Designing an antibody Fv against human PPT2

Our target is human PPT2, a lysosomal thioesterase. The site we are looking at is a surface made largely of loops, with parts of helices and strands alongside, and it mixes hydrophobic, polar and charged residues.

Here is the target sequence: SYKPVIVVHGLFDSSYSFRHLLEYINETHPGTVVTVLDLFDGRESLRPLWEQVQGFREAVVPIMAKAPQGVHLICYSQGGLVCRALLSVMDDHNVDSFISLSSPQMGQYGDTDYLKWLFPTSMRSNLYRICYSPWGQEFSICNYWHDPHHDDLYLNASSFLALINGERDHPNATVWRKNFLRVGHLVLIGGPDDGVITPWQSSFFGFYDANETVLEMEEQLVYLRDSFGLKTLLARGAIVRCPMAGISHTAWHSNRTLYETCIEPWLS

And here is the starting Fv: VH: QVQLVQSGAEVKKPGSSVKVSCKASGGTFSNYAISWVRQAPGQGLEYLGYIIPIYGTANYNEKFKGRVTITADKSTSTAYMELSSLRSEDTAVYYCARGSKYYDWTPYYMDVWGQGTMVTVSS VL: DVVMTQSPLSLPVTLGQPASISCRSSQSLVHSDGNTYLYWFQQRPGQSPRRLIYKVSNRDSGVPDRFSGSGSGTDFTLKISRVEAEDVGVYYCMQGTYWPPTFGQGTKLEIK

Computed backbone of the complex, before any changes:
Amino acid sequence: SYKPVIVVHGLFDSSYSFRHLLEYINETHPGTVVTVLDLFDGRESLRPLWEQVQGFREAVVPIMAKAPQGVHLICYSQGGLVCRALLSVMDDHNVDSFISLSSPQMGQYGDTDYLKWLFPTSMRSNLYRICYSPWGQEFSICNYWHDPHHDDLYLNASSFLALINGERDHPNATVWRKNFLRVGHLVLIGGPDDGVITPWQSSFFGFYDANETVLEMEEQLVYLRDSFGLKTLLARGAIVRCPMAGISHTAWHSNRTLYETCIEPWLS
Amino acid sequence: QVQLVQSGAEVKKPGSSVKVSCKASGGTFSNYAISWVRQAPGQGLEYLGYIIPIYGTANYNEKFKGRVTITADKSTSTAYMELSSLRSEDTAVYYCARGSKYYDWTPYYMDVWGQGTMVTVSS
Amino acid sequence: DVVMTQSPLSLPVTLGQPASISCRSSQSLVHSDGNTYLYWFQQRPGQSPRRLIYKVSNRDSGVPDRFSGSGSGTDFTLKISRVEAEDVGVYYCMQGTYWPPTFGQGTKLEIK
Repeated sequence: SYKPVIVVHGLFDSSYSFRHLLEYINETHPGTVVTVLDLFDGRESLRPLWEQVQGFREAVVPIMAKAPQGVHLICYSQGGLVCRALLSVMDDHNVDSFISLSSPQMGQYGDTDYLKWLFPTSMRSNLYRICYSPWGQEFSICNYWHDPHHDDLYLNASSFLALINGERDHPNATVWRKNFLRVGHLVLIGGPDDGVITPWQSSFFGFYDANETVLEMEEQLVYLRDSFGLKTLLARGAIVRCPMAGISHTAWHSNRTLYETCIEPWLS
Repeated sequence: QVQLVQSGAEVKKPGSSVKVSCKASGGTFSNYAISWVRQAPGQGLEYLGYIIPIYGTANYNEKFKGRVTITADKSTSTAYMELSSLRSEDTAVYYCARGSKYYDWTPYYMDVWGQGTMVTVSS
Repeated sequence: DVVMTQSPLSLPVTLGQPASISCRSSQSLVHSDGNTYLYWFQQRPGQSPRRLIYKVSNRDSGVPDRFSGSGSGTDFTLKISRVEAEDVGVYYCMQGTYWPPTFGQGTKLEIK
């Protein structure tokens, strides 16, 4: 029998978006119990990410309790950040595969239709003024906004991303690292045609330097310092990188080739 | 300087398959996207798909999904494109082309091209 | 798929005279990162394609400065300031902003 799968959705999203993914899992892993968490749907996905982490934590506890052999997480877009924080705060999680499906793991620095809809007069060059304020940090989008030209503001103001990355001191950082390292595999999925995640390499823990040149995971300070366990996971052979071109942001969970190549092998 | 050298011309019957090779020399191979493009006689260029050899990830133009398979062998620095259920319309020169490294792949499509492989499908 | 439309499809040019090739896309090629992934390729008779221009206006290494690219959004142009005999061939525009990459029909440049 297969381990249960828990699915966590992204910004302005709901459980319906995953109907094709559920179909693929049923075809290749019949009998697998799949739970798509129906929390913080639509506009509720704008709530602060720590609030979302708490709610999702409460939802996953009974699922994990019923599956002592372990579970898998498939976490899409913003949901991948929720899941990474979840793995850090839970000292008793039993996650084998954490599958991060085009998630802005090192942050977001891109003008998108979502941001234009929410902040219609702003551009990526000036969103730091909104996002790095106490008011801005009450929106999930700003919790992972990462302006490479205002790194000092990011480090001081980010209530979420800078903390879970270990970029700002936190009394629980050592415990969070220990908890995160209990994951069996970290599967990173994304690609250049995503169109929303900017840079798209954020899904692989890459990000811009001050000149907007993308530095890959192994060049990031958080990796080099092993702030939350990336270097340890890579050395252990636990990080799987699965880049795929030709997939737009809303299509990651409805592409059969992506599923077969990047997801299916990790759903033991 | 990297060079891409492809396998020789092939004549095939309808319904069969063909596998074209593309060997890289004089440079690195495994962490670059290798694209395949074809050109029917007297016609324009048509993109088939790509592979990133280090990760084995491939994707295909929807027009060819189910008939084309793109693979790679890192130990020999060789990419392969296999087209099945051949039709006369598949008669074309097939090119491989290398882009940028996988992590900056989009901005720099197909800067180095192979010499092309003529595939003729006739009964 | 994004449709790329070139004009003219046939371009006879006198040696030493300028040439201009137009390429139009069915939708804006501006990527979410602010770049425009529009490319120009040259295919001389009997040869493989060769990339000339990347990201609208950047010449590849070894491409003569008589070639220049321009444009924005949906409308792009390749110019040759003084056509030489070696410029004979077919020119293709290509977009890389949206999957799959798509090419224009080609413009055959001939010396007259």

Every structure and outcome you will meet is a computational prediction, and none comes from an experiment. Binder residues carry H: for the heavy chain or L: for the light chain, while target residues have no prefix. Numbering runs sequentially along each chain. Each design is built on the current lead and compared with it, beginning with the starting Fv, which has no reliably predicted position on PPT2.

We begin with H:W105S in CDR-H3, which is predicted to be neutral, leaving the design as poor as before. With either tryptophan or serine, the Fv cannot be placed with confidence, so we keep the starting sequence.

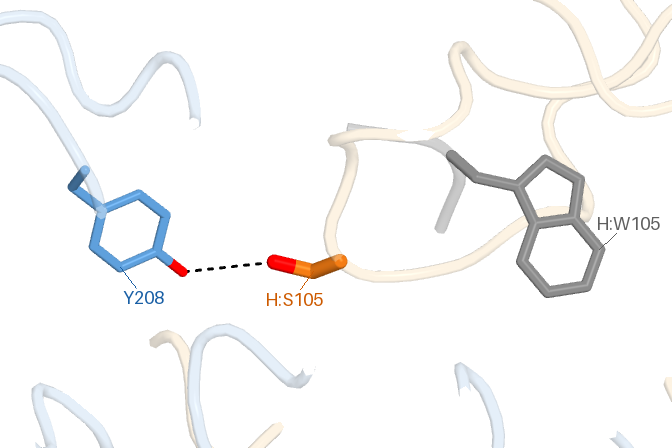
H:W105S is shown near target Tyr208, with the old binder laid onto the new pose, the old side chain gray, the new one orange and the target blue. Only one of the repeated predictions is pictured each time, with dashes for its possible hydrogen bonds; the discussion ignores those that don't recur across predictions.

Next, H:I54D with H:D104R is predicted to be highly advantageous, and this becomes the current lead. The Fv now has a defined position, with H:Arg104 in CDR-H3 resting against Thr213. H:Asp54 in CDR-H2 makes no lasting contact. Since both changed together, we cannot divide the credit.

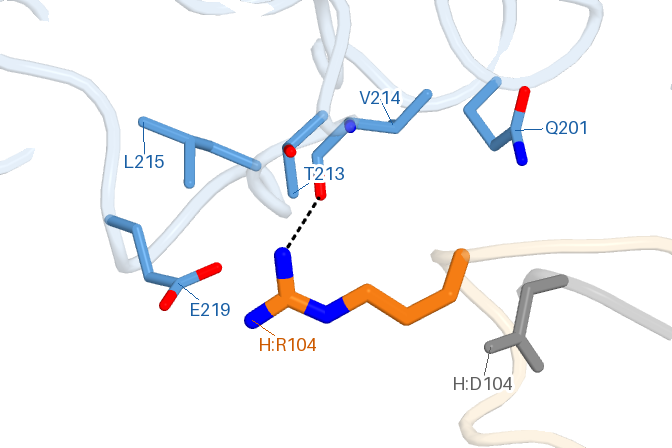
H:D104R is shown with target Gln201, Thr213, Val214, Leu215 and Glu219.

Now take H:Y55M, H:R104W, L:S32Q and L:W99S. The set is predicted to be severely damaging, and we drop it. In the current lead, H:Tyr55 lies against Arg241 and Pro243, H:Arg104 against Thr213, and L:Ser32 against Gly195. L:Trp99 covers Ala245 and Gly246 and makes a backbone hydrogen bond to Asp193. After the mutations, the placement becomes uncertain. Removing two aromatic rings from the interface is a plausible cause.

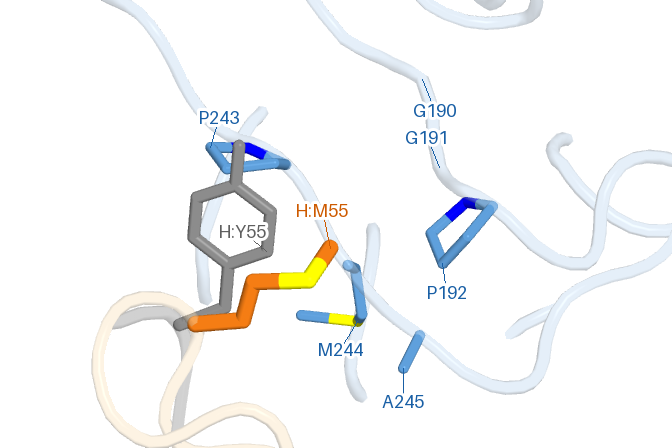
H:Y55M is shown near target Pro192, Pro243, Met244 and Ala245, with the old binder overlaid on the new pose.

The pair H:Y103F and H:R104D is predicted to be strongly damaging, so the current lead stands. H:Tyr103 had contacted Val214 and Glu216, with its backbone bonded to Gln201, and now no dependable pose remains. Phenylalanine removes only a hydroxyl, whereas aspartate reverses a charge near an acidic part of the target, but this design alone cannot separate the two.

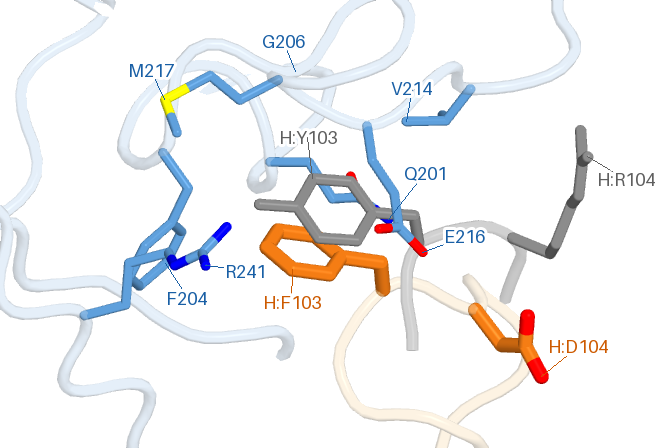
H:Y103F and H:R104D are shown with target Gln201, Phe204, Val214 and Glu216.

Combine H:Y103F and H:R104D with H:D54E and L:Y98R, and the result is predicted to be slightly advantageous. All four are carried forward. H:Phe103 keeps the backbone bond to Gln201 and the contact with Glu216, while H:Asp104 just grazes Gln201. Elsewhere, H:Tyr50 and H:Thr57 gain hydrogen bonds to the backbones of Ala245 and Pro243, respectively, and L:Trp99 loses its bond to Asp193. Neither H:Glu54 nor L:Arg98 holds a steady contact, so direct interactions do not explain the contrast with the previous design.

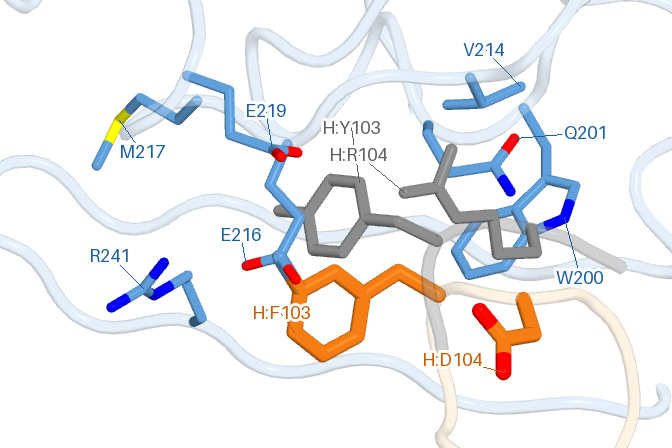
H:Y103F and H:R104D are shown with target Trp200, Gln201, Val214 and Glu216.

For H:N31R, H:E54I and L:R98Y together, the predicted effect is severely damaging, and none is kept. The Fv loses its defined position, although none of the replaced residues had a stable hold on PPT2. The contacts offer no explanation.

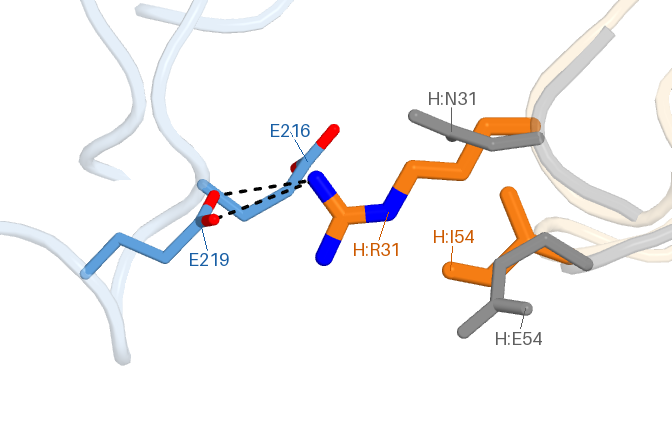
H:N31R and H:E54I are shown near target Glu216 and Glu219, with the old binder overlaid on the new pose.

A related set, H:E54I, L:N35D and L:R98Y, is also predicted to be strongly damaging and is set aside. Again, changing residues without steady contacts leaves the pose uncertain. Both designs restore isoleucine at H:54, which suggests that an acidic residue suits that position better, although neither isolates it.

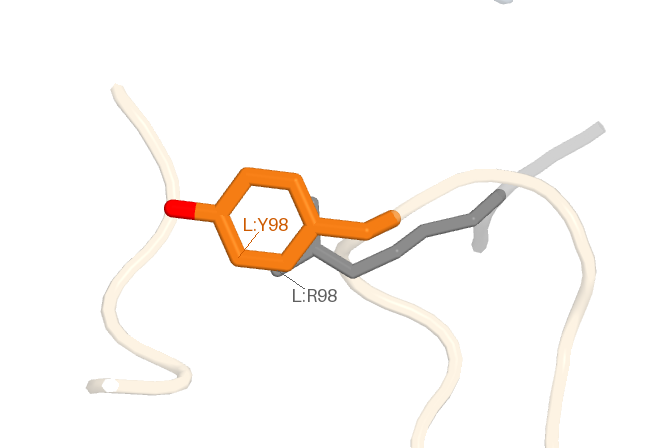
L:R98Y is shown, with no target residue close enough to draw.

H:I52F, H:P107I and L:T97I are predicted to be tolerated, leaving the current lead in place. H:Phe52 sits against Pro243, which isoleucine only brushed, but H:Ile107 gives up the proline's contact with Ala245. L:Ile97 skims Asp193 as threonine did. New packing appears elsewhere, while hydrogen bonds from H:Tyr108 to Asp193 and from L:His31 to Pro192 disappear. The gains and losses may simply cancel.

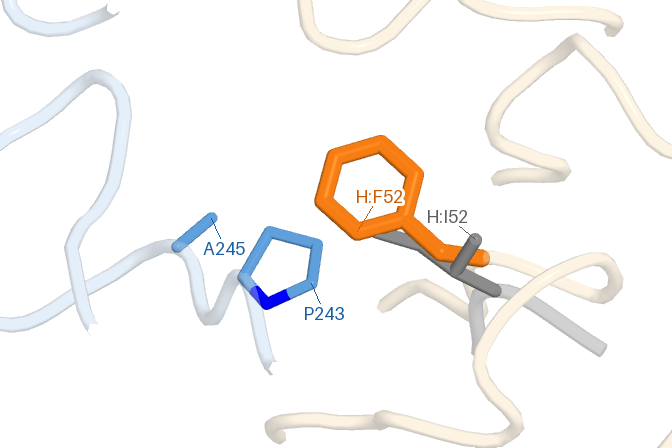
H:I52F is shown with target Pro243 and Ala245.

With H:E54D, H:D104R and L:R98Y, the change is predicted to be tolerated, and the current lead stays. H:Arg104 forms a salt bridge with Glu216, and the other two positions still lack steady contacts. Notice that this sequence differs from the earlier H:Y103F and H:R104D double mutant only at H:104. Arginine is therefore much preferred in that background, perhaps through charge pairing, yet the current lead does as well with aspartate.

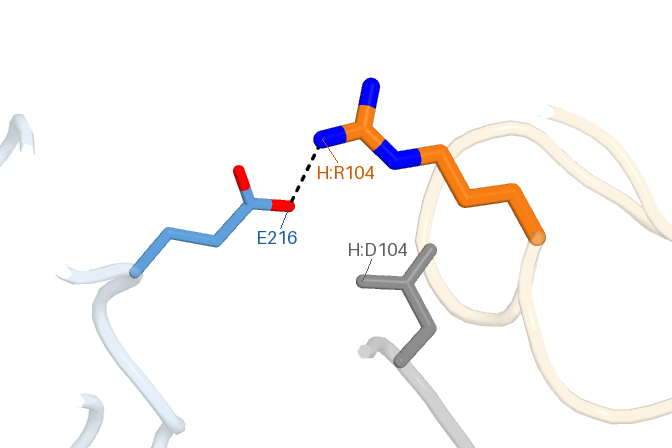
H:D104R is shown beside target Glu216, with the old binder overlaid on the new pose.

We turn to H:Y102W, H:W105S, H:T106L and L:R98Y, which are predicted to be advantageous and give us a new current lead. H:Tyr102 contacted Pro243, and the larger H:Trp102 reaches Trp200 and Phe204 as well. H:Phe103 also picks up Leu215. Meanwhile, H:Ser105 remains marginal, H:Leu106 keeps the contact with Pro192, and L:Tyr98 has no steady partner. Fuller coverage of a hydrophobic patch by the indole ring is a likely explanation, though it is not tested alone.

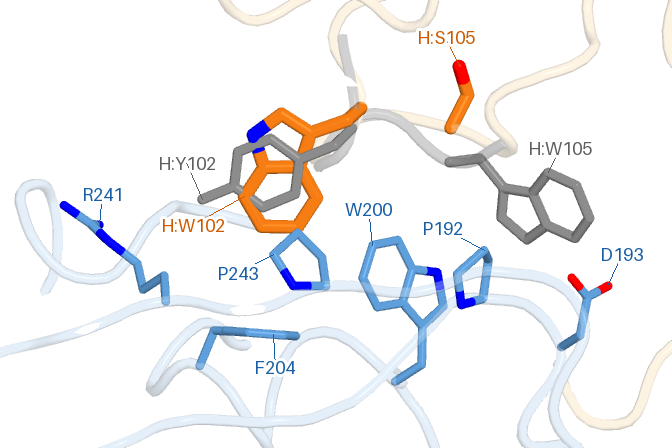
H:Y102W and H:W105S are shown with target Pro192, Trp200, Phe204 and Pro243.

H:A58S with H:L106T is predicted to be tolerated, with no gain to carry forward. H:Ser58 brushes Met244 much as alanine did, and threonine meets Pro192 as leucine did. That contact apparently does not need the larger hydrophobic side chain.

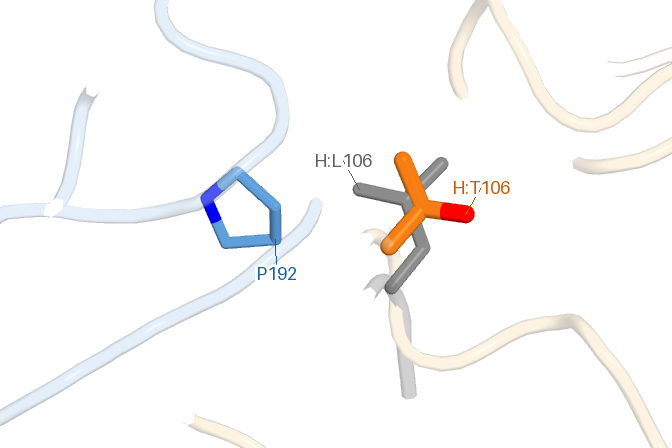
H:L106T is shown beside target Pro192.

Within CDR-H3, the combination of H:S100R, H:K101S and H:L106T is predicted to be severely damaging, and we discard it. No reliable pose survives, although only H:Leu106 had a steady contact, with Pro192. Because threonine was just tolerated there, suspicion falls on the other two mutations, which might alter the shape of the loop.

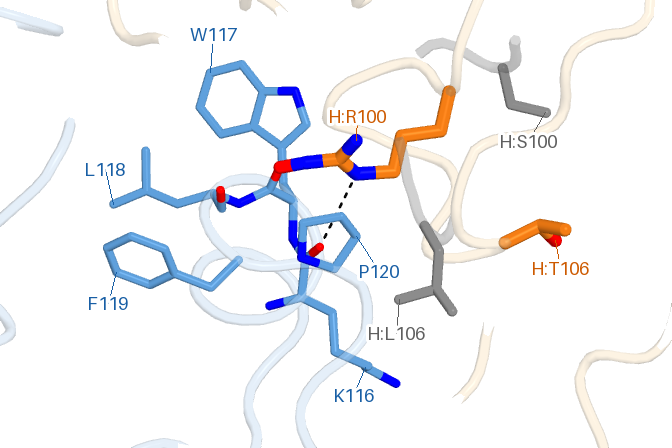
H:S100R and H:L106T are shown near target Lys116 through Pro120, with the old binder overlaid on the new pose.

Consider H:A33Y, H:S105H, H:L106T and L:H31R. Together they are predicted to be highly advantageous, and all enter the current lead. Where L:His31 only grazed Pro192, L:Arg31 hydrogen bonds to its backbone and forms a salt bridge with Asp193. The long, positively charged side chain suits a loop offering both a carbonyl and a carboxylate. H:Tyr33 reaches Ala245, which alanine did not, and L:Ser32 gains contact with Gly110 and a backbone-to-backbone bond with Asp111. H:His105 lightly meets Gln201, and H:Thr106 loses Pro192. The contacts point to the new arginine and tyrosine, without telling us their separate shares.

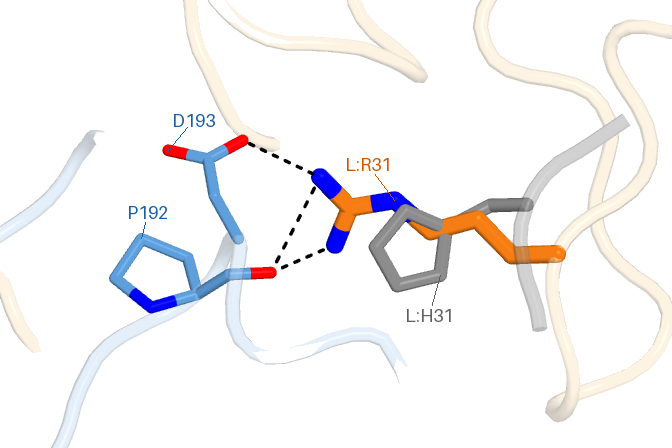
L:H31R is shown with target Pro192 and Asp193.

The single mutation L:D33F in CDR-L1 is predicted to be damaging, so aspartate stays. L:Asp33 made a backbone hydrogen bond to Arg124, whereas phenylalanine lies against Gly110, Asp111 and Thr198. L:Arg31 loses its bond to Pro192, and H:Thr57 trades Pro243 and Met244 for Cys242 and Thr261. The ring seems to gain its packing at the cost of shifting the wider interface.

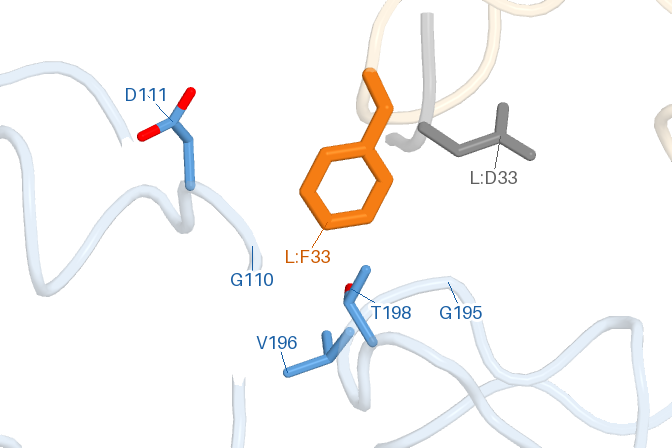
L:D33F is shown near target Gly110, Asp111 and Thr198, with the old binder overlaid on the new pose.

H:H105S, L:S32N and L:D33R are predicted to be tolerated, and the current lead is retained. H:Ser105 stays peripheral. L:Asn32 exchanges serine's contacts with Gly110, Asp111 and Thr198 for a hydrogen bond to the Gly195 backbone. L:Arg33 meets Thr198 and bonds to Tyr208, but loses the bond to Arg124 and brings a like charge close to it. That repulsion may offset the new interactions.

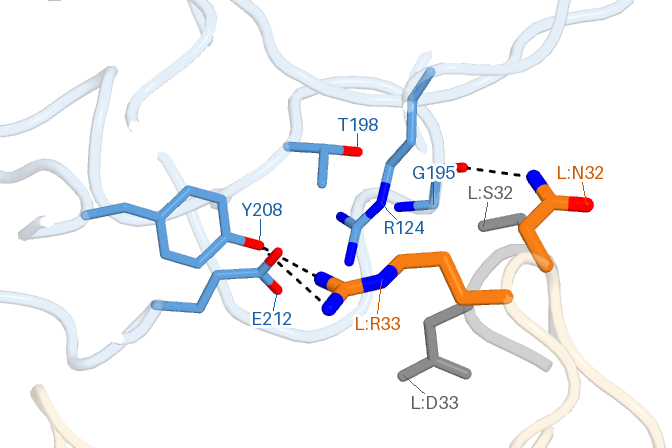
L:S32N and L:D33R are shown near target Arg124, Gly195, Thr198 and Tyr208, with the old binder overlaid on the new pose.

The best design overall is thus the one that introduced H:Tyr33 and L:Arg31. It differs from the start by H:A33Y, H:I54E, H:Y102W, H:Y103F, H:W105H and L:H31R, and it is predicted to be far better, with a confidently modelled interface.

Here is its sequence: VH: QVQLVQSGAEVKKPGSSVKVSCKASGGTFSNYYISWVRQAPGQGLEYLGYIIPEYGTANYNEKFKGRVTITADKSTSTAYMELSSLRSEDTAVYYCARGSKWFDHTPYYMDVWGQGTMVTVSS VL: DVVMTQSPLSLPVTLGQPASISCRSSQSLVRSDGNTYLYWFQQRPGQSPRRLIYKVSNRDSGVPDRFSGSGSGTDFTLKISRVEAEDVGVYYCMQGTYWPPTFGQGTKLEIK

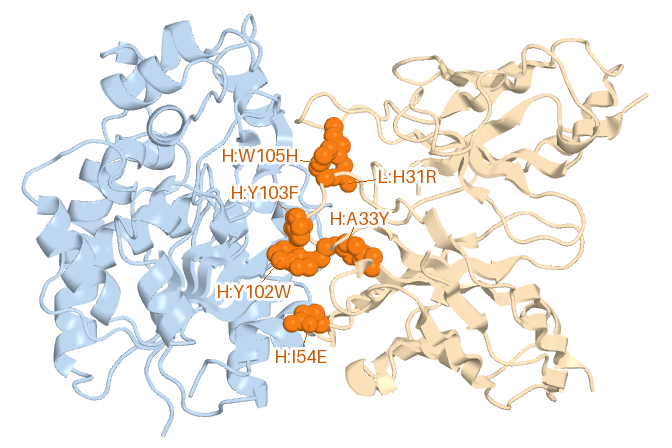
The whole final complex is shown with PPT2 pale blue, the binder pale orange and the side chains that differ from the start as orange spheres.

So what does this target want? The predictions favor a large aromatic at H:102, spanning Trp200, Phe204, Arg241 and Pro243, beside phenylalanine or tyrosine at H:103, whose backbone bonds to Gln201. Along the stretch from Arg241 to Ala245, they favor packing from H:Tyr33, H:Ile52 and H:Tyr55, with H:Tyr50, H:Thr57 and H:Asn59 offering hydrogen bonds to the target backbone. Around Asp193, they favor a positive charge at L:31, supported by H:Tyr108 and L:Trp99. Small polar residues at L:32 and L:33 fit the neighbouring loops, though the asparagine and arginine pair is also accepted.

There is room for variation at H:105 and H:106, and the preferred charge at H:104 depends on the rest of the sequence. The predictions argue against phenylalanine at L:33. Less certainly, because those mutations came in groups, they argue against removing the aromatics at H:55 and L:99, changing H:Ser100 and H:Lys101 together, or replacing the acidic residue at H:54 with isoleucine.